The binder covered a largely β-stranded surface of a lipocalin-like protein from Flavobacterium, where tyrosines lay among acidic residues and were bordered by polar loops. The structures and binding outcomes described here all came from computation, and none was measured experimentally.

The target sequence was: MKKRVLLFVSIVSLSLTFNSCSKDDDNGSSTSGNIAGKWIYLKQGEIVGGEEVLYPYENSCSSENDFTQIYSNGTLRDVYYNSTCSESIDNATWTRSGNMITVSYGPGESSTSEIIELTSTKLKVKYYDEVDEIYYLTEFLRD

The starting 72-residue minibinder was: SRMTRAERLRLFRLAPILKQGLAYVFGEEFVDTIRIYVEEGYVVLEHGDRVFRFNYEQMKKIKKIIEEIMAQ

Structure prediction before any mutation:
């Protein structure tokens, strides 16, 4: 492996671990927050070799942030802005059982994710994609 | 507007890899001249007035090529 590639990966990994540290809670021990709210997409990524690899969420619109609005009545809206900043909304329903949240976008389209962290400011979910056999991570910040 | 949440996640994880590969080959200053984002089932690369769209299968191949180049 080339030295620059190894160094680059090391630097990125180190940056991802700075600060915000204090958390040694897995298994939803920090999932007591209120899931209702406006959740701005902050990071997305995957688990590779047992390690989380997260990167900044890339919005298509340079002046608007994509978000998920979760309502306490069991509905939610995924709101996306395209490259010309036009809004697109995907409506869904959701249910929660423990730390598992199931979101349904219509007949035959639902997914279940594990809530890894849910605080007054942060929502982090883990989704297993059977097609690619990969755990995906999405991290949101409460607006 | 028809991407499922799963399809969006699959594409979103590949966009940063494309960005990383382009930075490796052409340098970080080149990356400042482009935009990479996910739209309508594509990873989209914009450079000047040129727009390139890669679907998921194309992006998987691109990822493999980038990984091979960076492992050399």
């Amino acid at each position: 492996m080339k030295k620059r590639v190894l160094l680059f990966v090391s630097i990125v990994s180190l940056s991802l671990t700075f600060n915000s540290c204090s958390k040694d809670d897995d298994n939803g021990s920090s999932t007591s927050g209120n899931i209702a709210g406006k959740w701005i997409y902050l990071k997305q990524g995957e688990i590779v070799g047992g390690e989380e690899v997260l990167y900044p969420y890339e919005n298509s619109c340079s002046s608007e942030n994509d978000f998920t609005q979760i309502y306490s009545n069991g509905t939610l809206r995924d709101v996306y802005y395209n490259s010309t900043c036009s809004e697109s909304i995907d409506n869904a329903t959701w249910t929660r059982s423990g730390n598992m949240i199931t979101v349904s976008y219509g007949p035959g389209e639902s997914s279940t994710s594990e809530i890894i962290e849910l605080t007054s400011t942060k929502l982090k979910v883990k989704y297993y994609d059977e097609v690619d056999e990969i755990y995906y991570l999405t991290e949101f910040l409460r607006d | 507007s028809r991407m499922t949440r799963a399809e969006r996640l699959r594409l979103f994880r590949l966009a940063p890899i494309l960005k990383q590969g382009l930075a490796y080959v052409f340098g970080e200053e080149f990356v400042d001249t482009i935009r990479i984002y996910v739209e309508e089932g594509y990873v989209v690369l914009e450079h000047g007035d040129r727009v390139f769209r890669f679907n998921y299968e194309q992006m998987k191949k691109i990822k493999k090529i980038i990984e091979e180049i960076m492992a050399q």

The binder's first helix lay along this surface, its first strand met the target loops bearing S60 and S83, and its third helix reached target D132. Each design was made from the running best and compared with it.

Predicted affinity for the E39D variant went down. On the binder's first strand, E39 had hydrogen-bonded to target S83, whereas aspartate only grazed N82 and S83 in a shifted pose. The charge was unchanged, so the shorter side chain probably lacked the necessary reach.

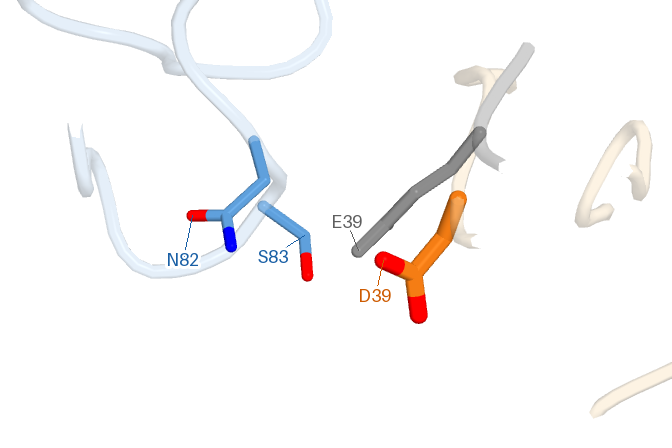
E39D beside target N82 and S83, with the old side chain in gray, the new one in orange and target residues in blue. Throughout, dashed lines are the polar contacts of just the one model drawn; only those that persist from model to model count as bonds in the text.

For Y56F, the computed result was weaker binding. Y56, in the third helix, had rested against target D132 and hydrogen-bonded to it. Phenylalanine, lacking the hydroxyl, made no lasting contact. The pose moved, and binder R5 lost its bonds to target D78 and Y105, suggesting that the hydroxyl helped to position the whole binder.

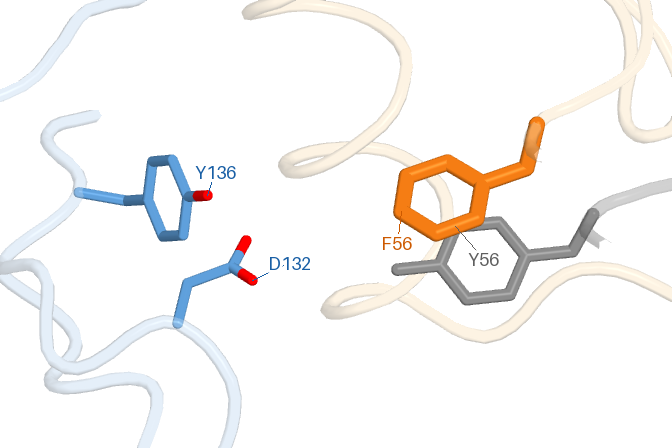
Y56F with target D132 and Y136.

The consequence of R13D with V38E was a large predicted loss in complex formation. R13, in the first helix, had formed a salt bridge with target E46 and hydrogen bonds with Y55 and Y136, while the backbone of strand residue V38 had bonded to target S60. No reliable pose emerged. Adding two carboxylates near an acidic surface plausibly caused repulsion, although their effects could not be separated.

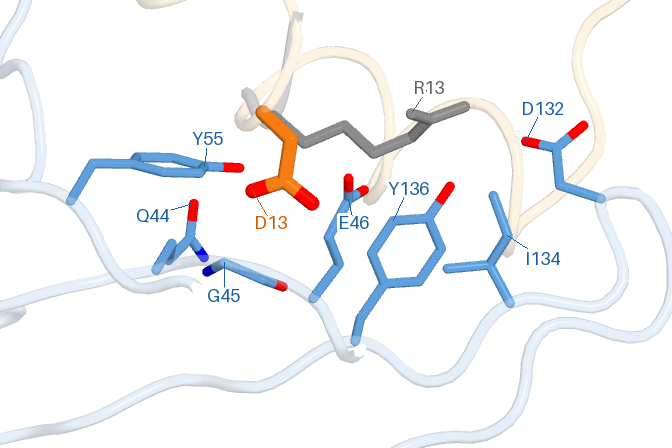
R13D laid onto the earlier design's pose, near target E46, Y55 and Y136.

Relative to the running best, R35H with Y37L was likely to be highly detrimental to binding. On the first strand, R35 had hydrogen-bonded to the backbone of target S60, and Y37 had lain against S60 and S83. The variant could not be placed with confidence, perhaps because two shorter side chains left these loops poorly held.

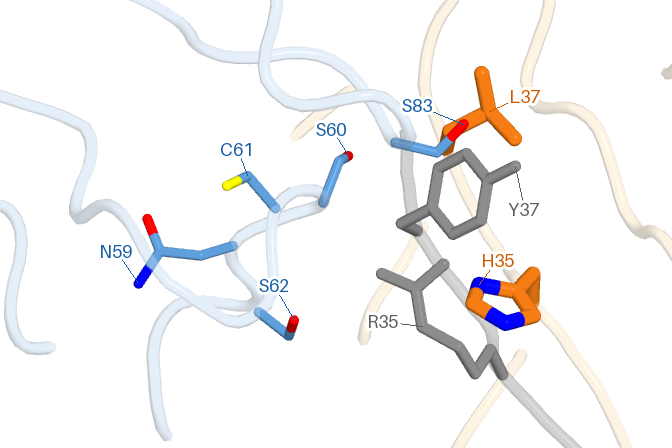
R35H and Y37L with target N59, S60 and S83.

Predicted affinity fell sharply for R10N with Y24Q, both in the first helix. R10 had formed salt bridges with target D129 and D132 and packed against V131 and Y136, whereas Y24 had no persistent target contact. The complex had no dependable model. Losing the charge pairs was a plausible cause, but replacing Y24 might also have disturbed the binder's fold.

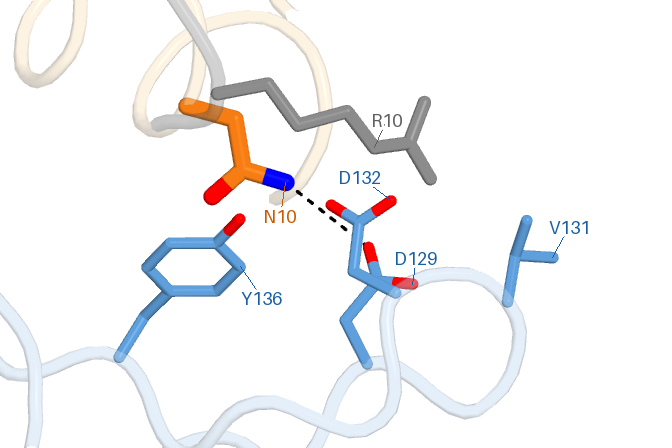
R10N with target D129, V131, D132 and Y136.

Much weaker binding was computed for R10Y with K19N, again without a credible pose. These mutations removed two positive charges from the first helix: that of R10, paired with target D129 and D132, and that of K19, paired with target E58. Neither replacement could form a salt bridge, and either might have contributed.

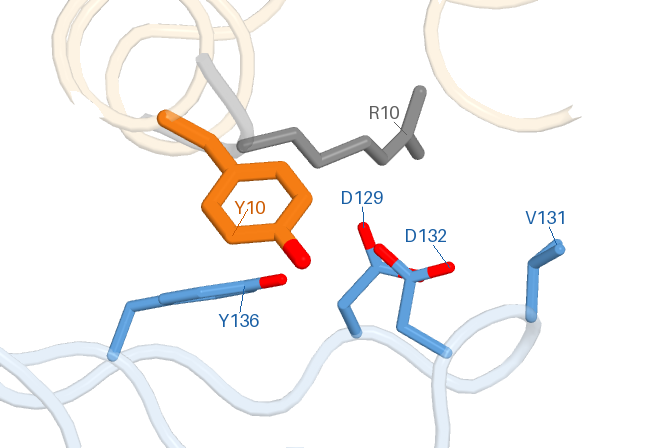
R10Y with target D129, V131, D132 and Y136.

A6I brought a predicted gain in complex formation and became the running best. Near the start of the first helix, isoleucine lay against target Y127, as alanine had. In the adjusted pose, binder Q20 gained a hydrogen bond to target Y55 and binder K60 a salt bridge with D132, while R10 left target V131. The benefit may have come from this repositioning more than from local bulk.

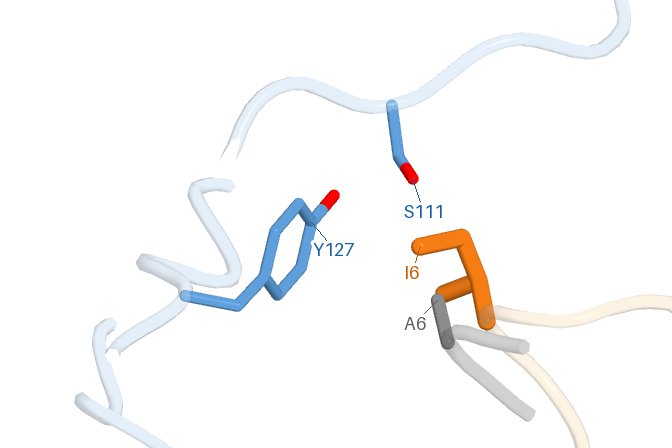
A6I with target S111 and Y127.

P16Q was likely to benefit binding and was carried forward alongside I6. Proline had touched target Y55 and E58, and glutamine kept the Y55 contact. As the binder resettled, its L9 and F12 met target Q44 and its R10 regained V131, although R5, L9 and A15 each gave up a contact elsewhere. Glutamine restores the backbone amide hydrogen that proline lacks, which may have let the first helix sit more favorably.

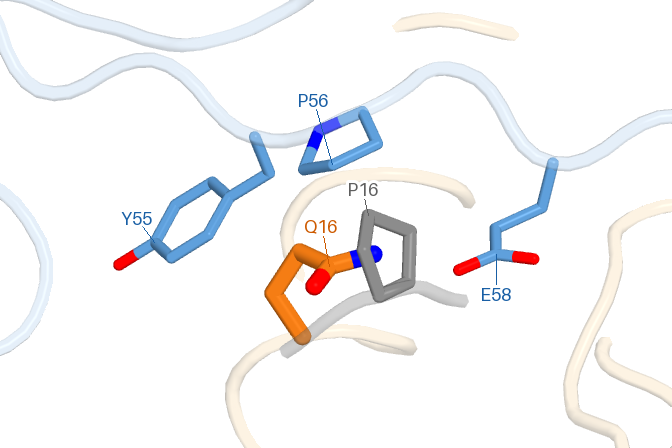
P16Q with target Y55, P56 and E58.

Predicted affinity went down for R10Y alone. Arginine had paired with target D129 and packed against V131, D132 and Y136, but tyrosine retained only the D132 contact. The pose shifted, and binder R13 lost its salt bridge with target E46. A neutral ring was evidently a poor substitute for a flexible cation beside this acidic loop.

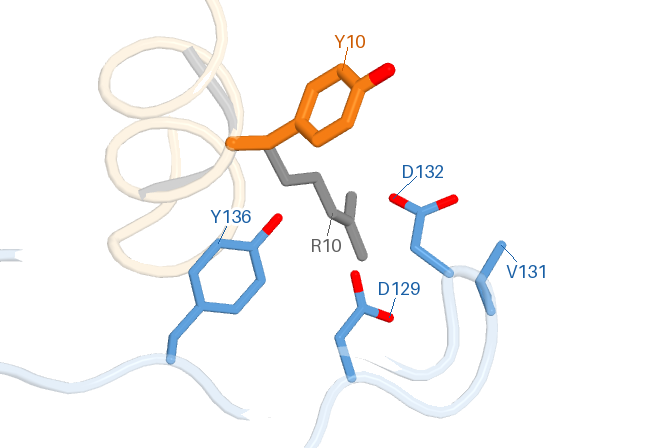
R10Y with target D129, V131, D132 and Y136.

Tighter binding was computed for I6A with E67R, which became the running best and retained Q16. The restored alanine kept target Y127 but lacked isoleucine's contact with S111. In the third helix, E67 had touched target L6, whereas arginine found no regular partner. The binder moved, and its R5 gained a hydrogen bond to target T68. Extra positive charge may have suited the acidic target, but neither mutation could be credited alone. Isoleucine at position 6 was apparently dispensable in this setting.

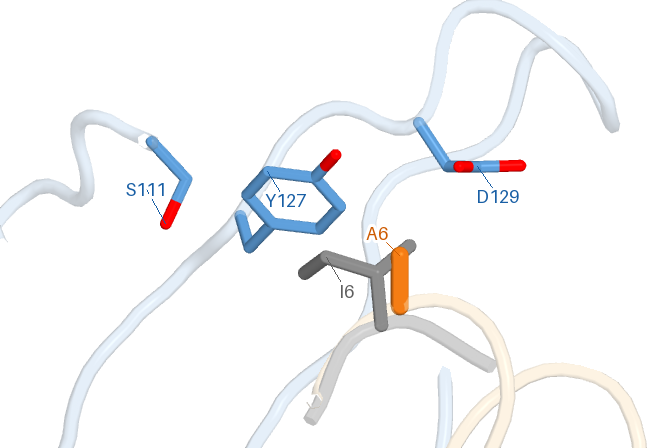
I6A with target S111, Y127 and D129.

R10P with F12A led to a large predicted loss, with no trustworthy pose. The mutations removed both R10's salt bridge with target D129 and the ring of F12, which had nestled against target Q44, Y55 and Y57. Proline could also have distorted the first helix, so several explanations remained open.

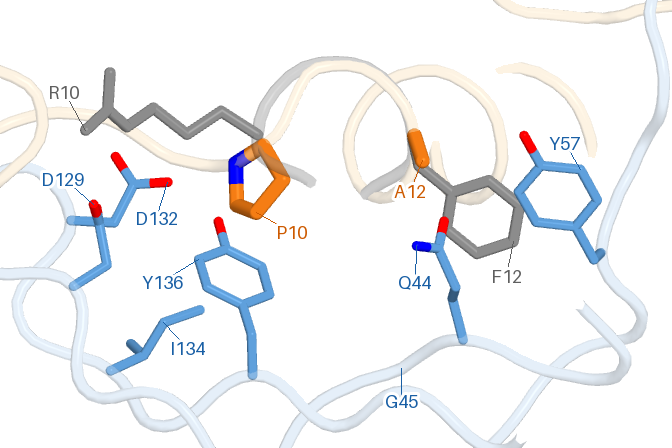
R10P and F12A laid onto the earlier design's pose, near target Q44, Y57, D129 and Y136.

G27N was likely to be roughly neutral for binding and was not retained. Neither glycine nor asparagine at this binder loop position engaged the target consistently, in keeping with a tolerant site outside the interface.

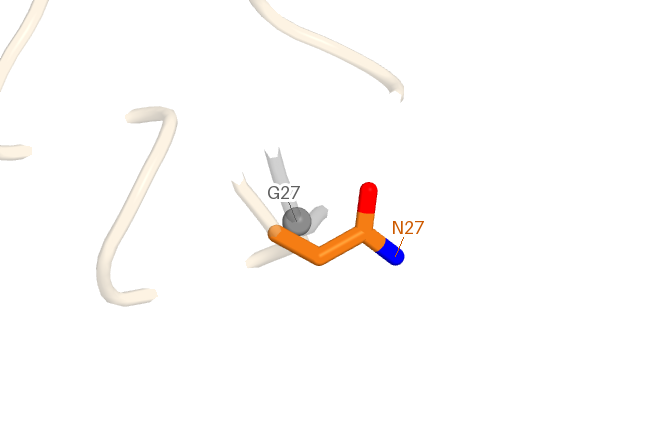
G27N, with no target residue close enough to be drawn.

Predicted affinity dropped steeply for I36K. On the first strand, isoleucine had only brushed target E58. Lysine formed a salt bridge with it, but the binder adopted a different pose. Isoleucine may have supported the binder's own hydrophobic packing, and the new charge pair did not appear to compensate for the rearrangement.

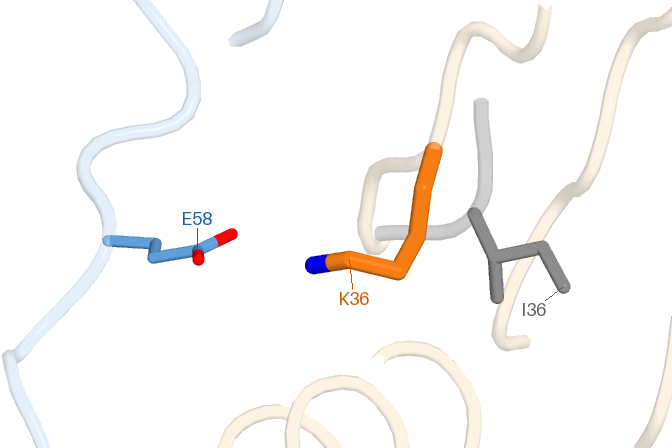
I36K with target E58.

For R10Y, now on the background carrying A6, Q16 and R67, far weaker binding was computed. Arginine had again paired with target D129 and lain against V131, D132 and Y136, but this time tyrosine yielded no reliable pose. The penalty thus varied with background, although both single substitutions pointed to a preference for arginine.

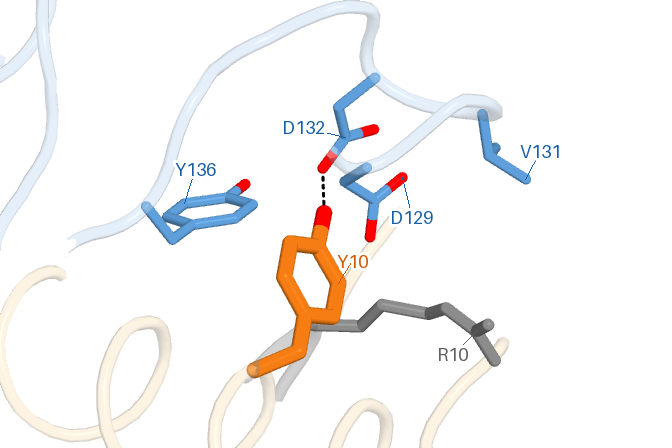
R10Y with target D129, V131, D132 and Y136.

The predicted consequence of Y37L alone was a loss in complex formation. Tyrosine had spanned target S60 and S83, while leucine reached only S60. As the pose shifted, binder V38 lost its backbone hydrogen bond to S60 and binder E39 its packing against S83. The broad ring probably helped to seat the strand against both loops.

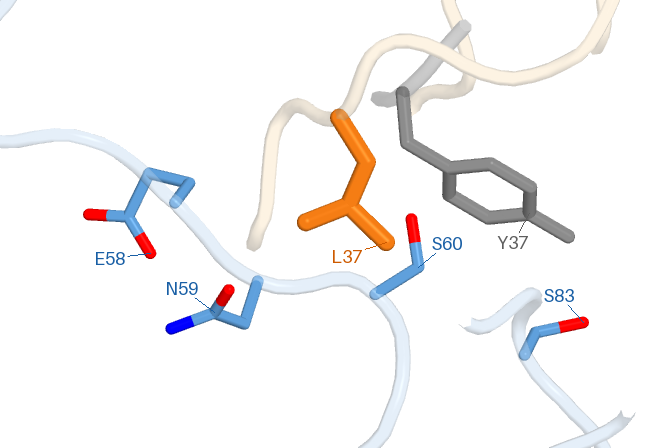
Y37L with target E58, N59, S60 and S83.

R8F was likely to be strongly detrimental to binding. Both side chains at this first-helix position packed against target Y80, but the binder moved. Its R5 exchanged hydrogen bonds to target T68 and Y105 for packing on D78 and a salt bridge with D90. Its A6 left target Y127, and its R13 gained a bond to the backbone of target L137. The rigid, uncharged ring may have displaced the helix, although these exchanges did not fully explain the size of the penalty.

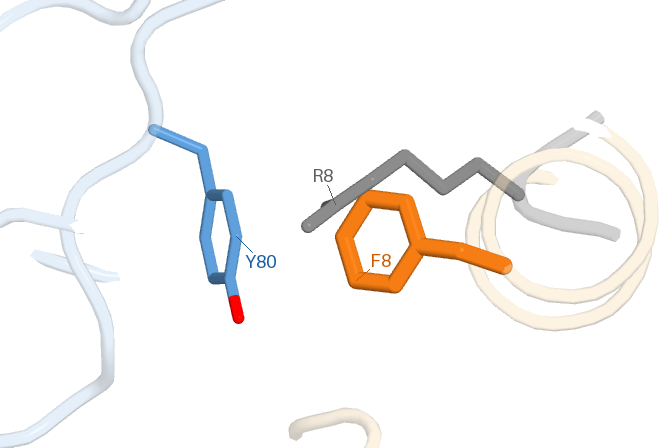
R8F with target Y80.

Predicted affinity stayed about the same for E28D, which was not kept. This second-helix position had no sustained target contact before or after, and the mutation preserved its charge.

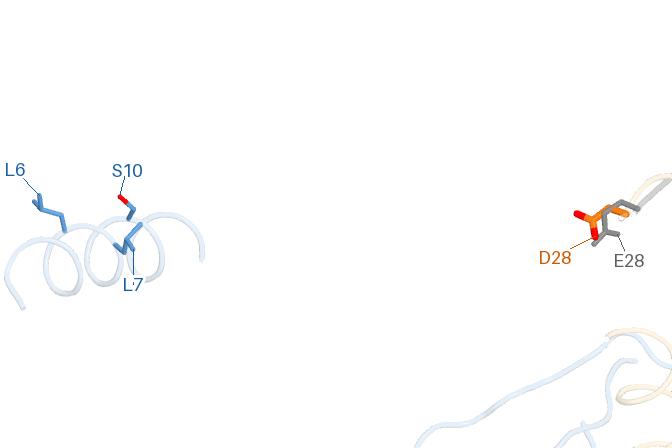
E28D with target L6, L7 and S10.

The best design overall was the one produced by I6A with E67R. Because position 6 had reverted, it differed from the start only by P16Q and E67R. Its interface was modelled with confidence, and its predicted binding was far better than that of the starting design.

Its sequence was: SRMTRAERLRLFRLAQILKQGLAYVFGEEFVDTIRIYVEEGYVVLEHGDRVFRFNYEQMKKIKKIIREIMAQ

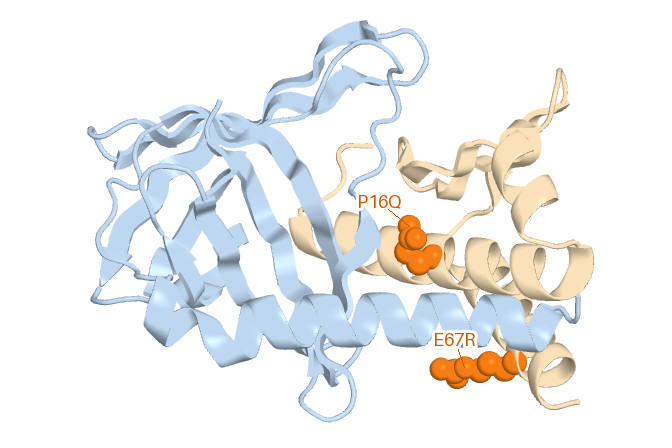
The final complex, with the target in pale blue, the binder in pale orange and the side chains that differ from the start as orange spheres.

The predictions favored a first helix presenting long, basic side chains to this acidic, tyrosine-rich surface. Single substitutions supported binder R10 at target D129 and binder R8 at target Y80. In the final model, binder R5 also bonded to target T68, D78 and Y105, binder R13 lay against E46, I134 and Y136, and binder K19 paired with E58. Nonpolar packing came from binder A6 on target Y127 and from binder L9 and F12 around target Q44 and nearby tyrosines. Glutamine was preferred to proline at binder position 16 and ultimately hydrogen-bonded to target E58, while binder Q20 bonded to Y55.

Beyond that helix, the models favored a tyrosine at binder position 37 and a full-length glutamate at 39 against the target's S60 and S83 loops, accompanied by hydrogen bonds from binder R35 and the V38 backbone. They also favored a tyrosine hydroxyl at binder position 56 for target D132, while binder positions 27 and 28 tolerated the modest changes tried. The predictions argued against aromatic replacements for binder R8 or R10, shorter side chains at 37 or 39, lysine at 36 and, less conclusively, new acidic residues at the interface.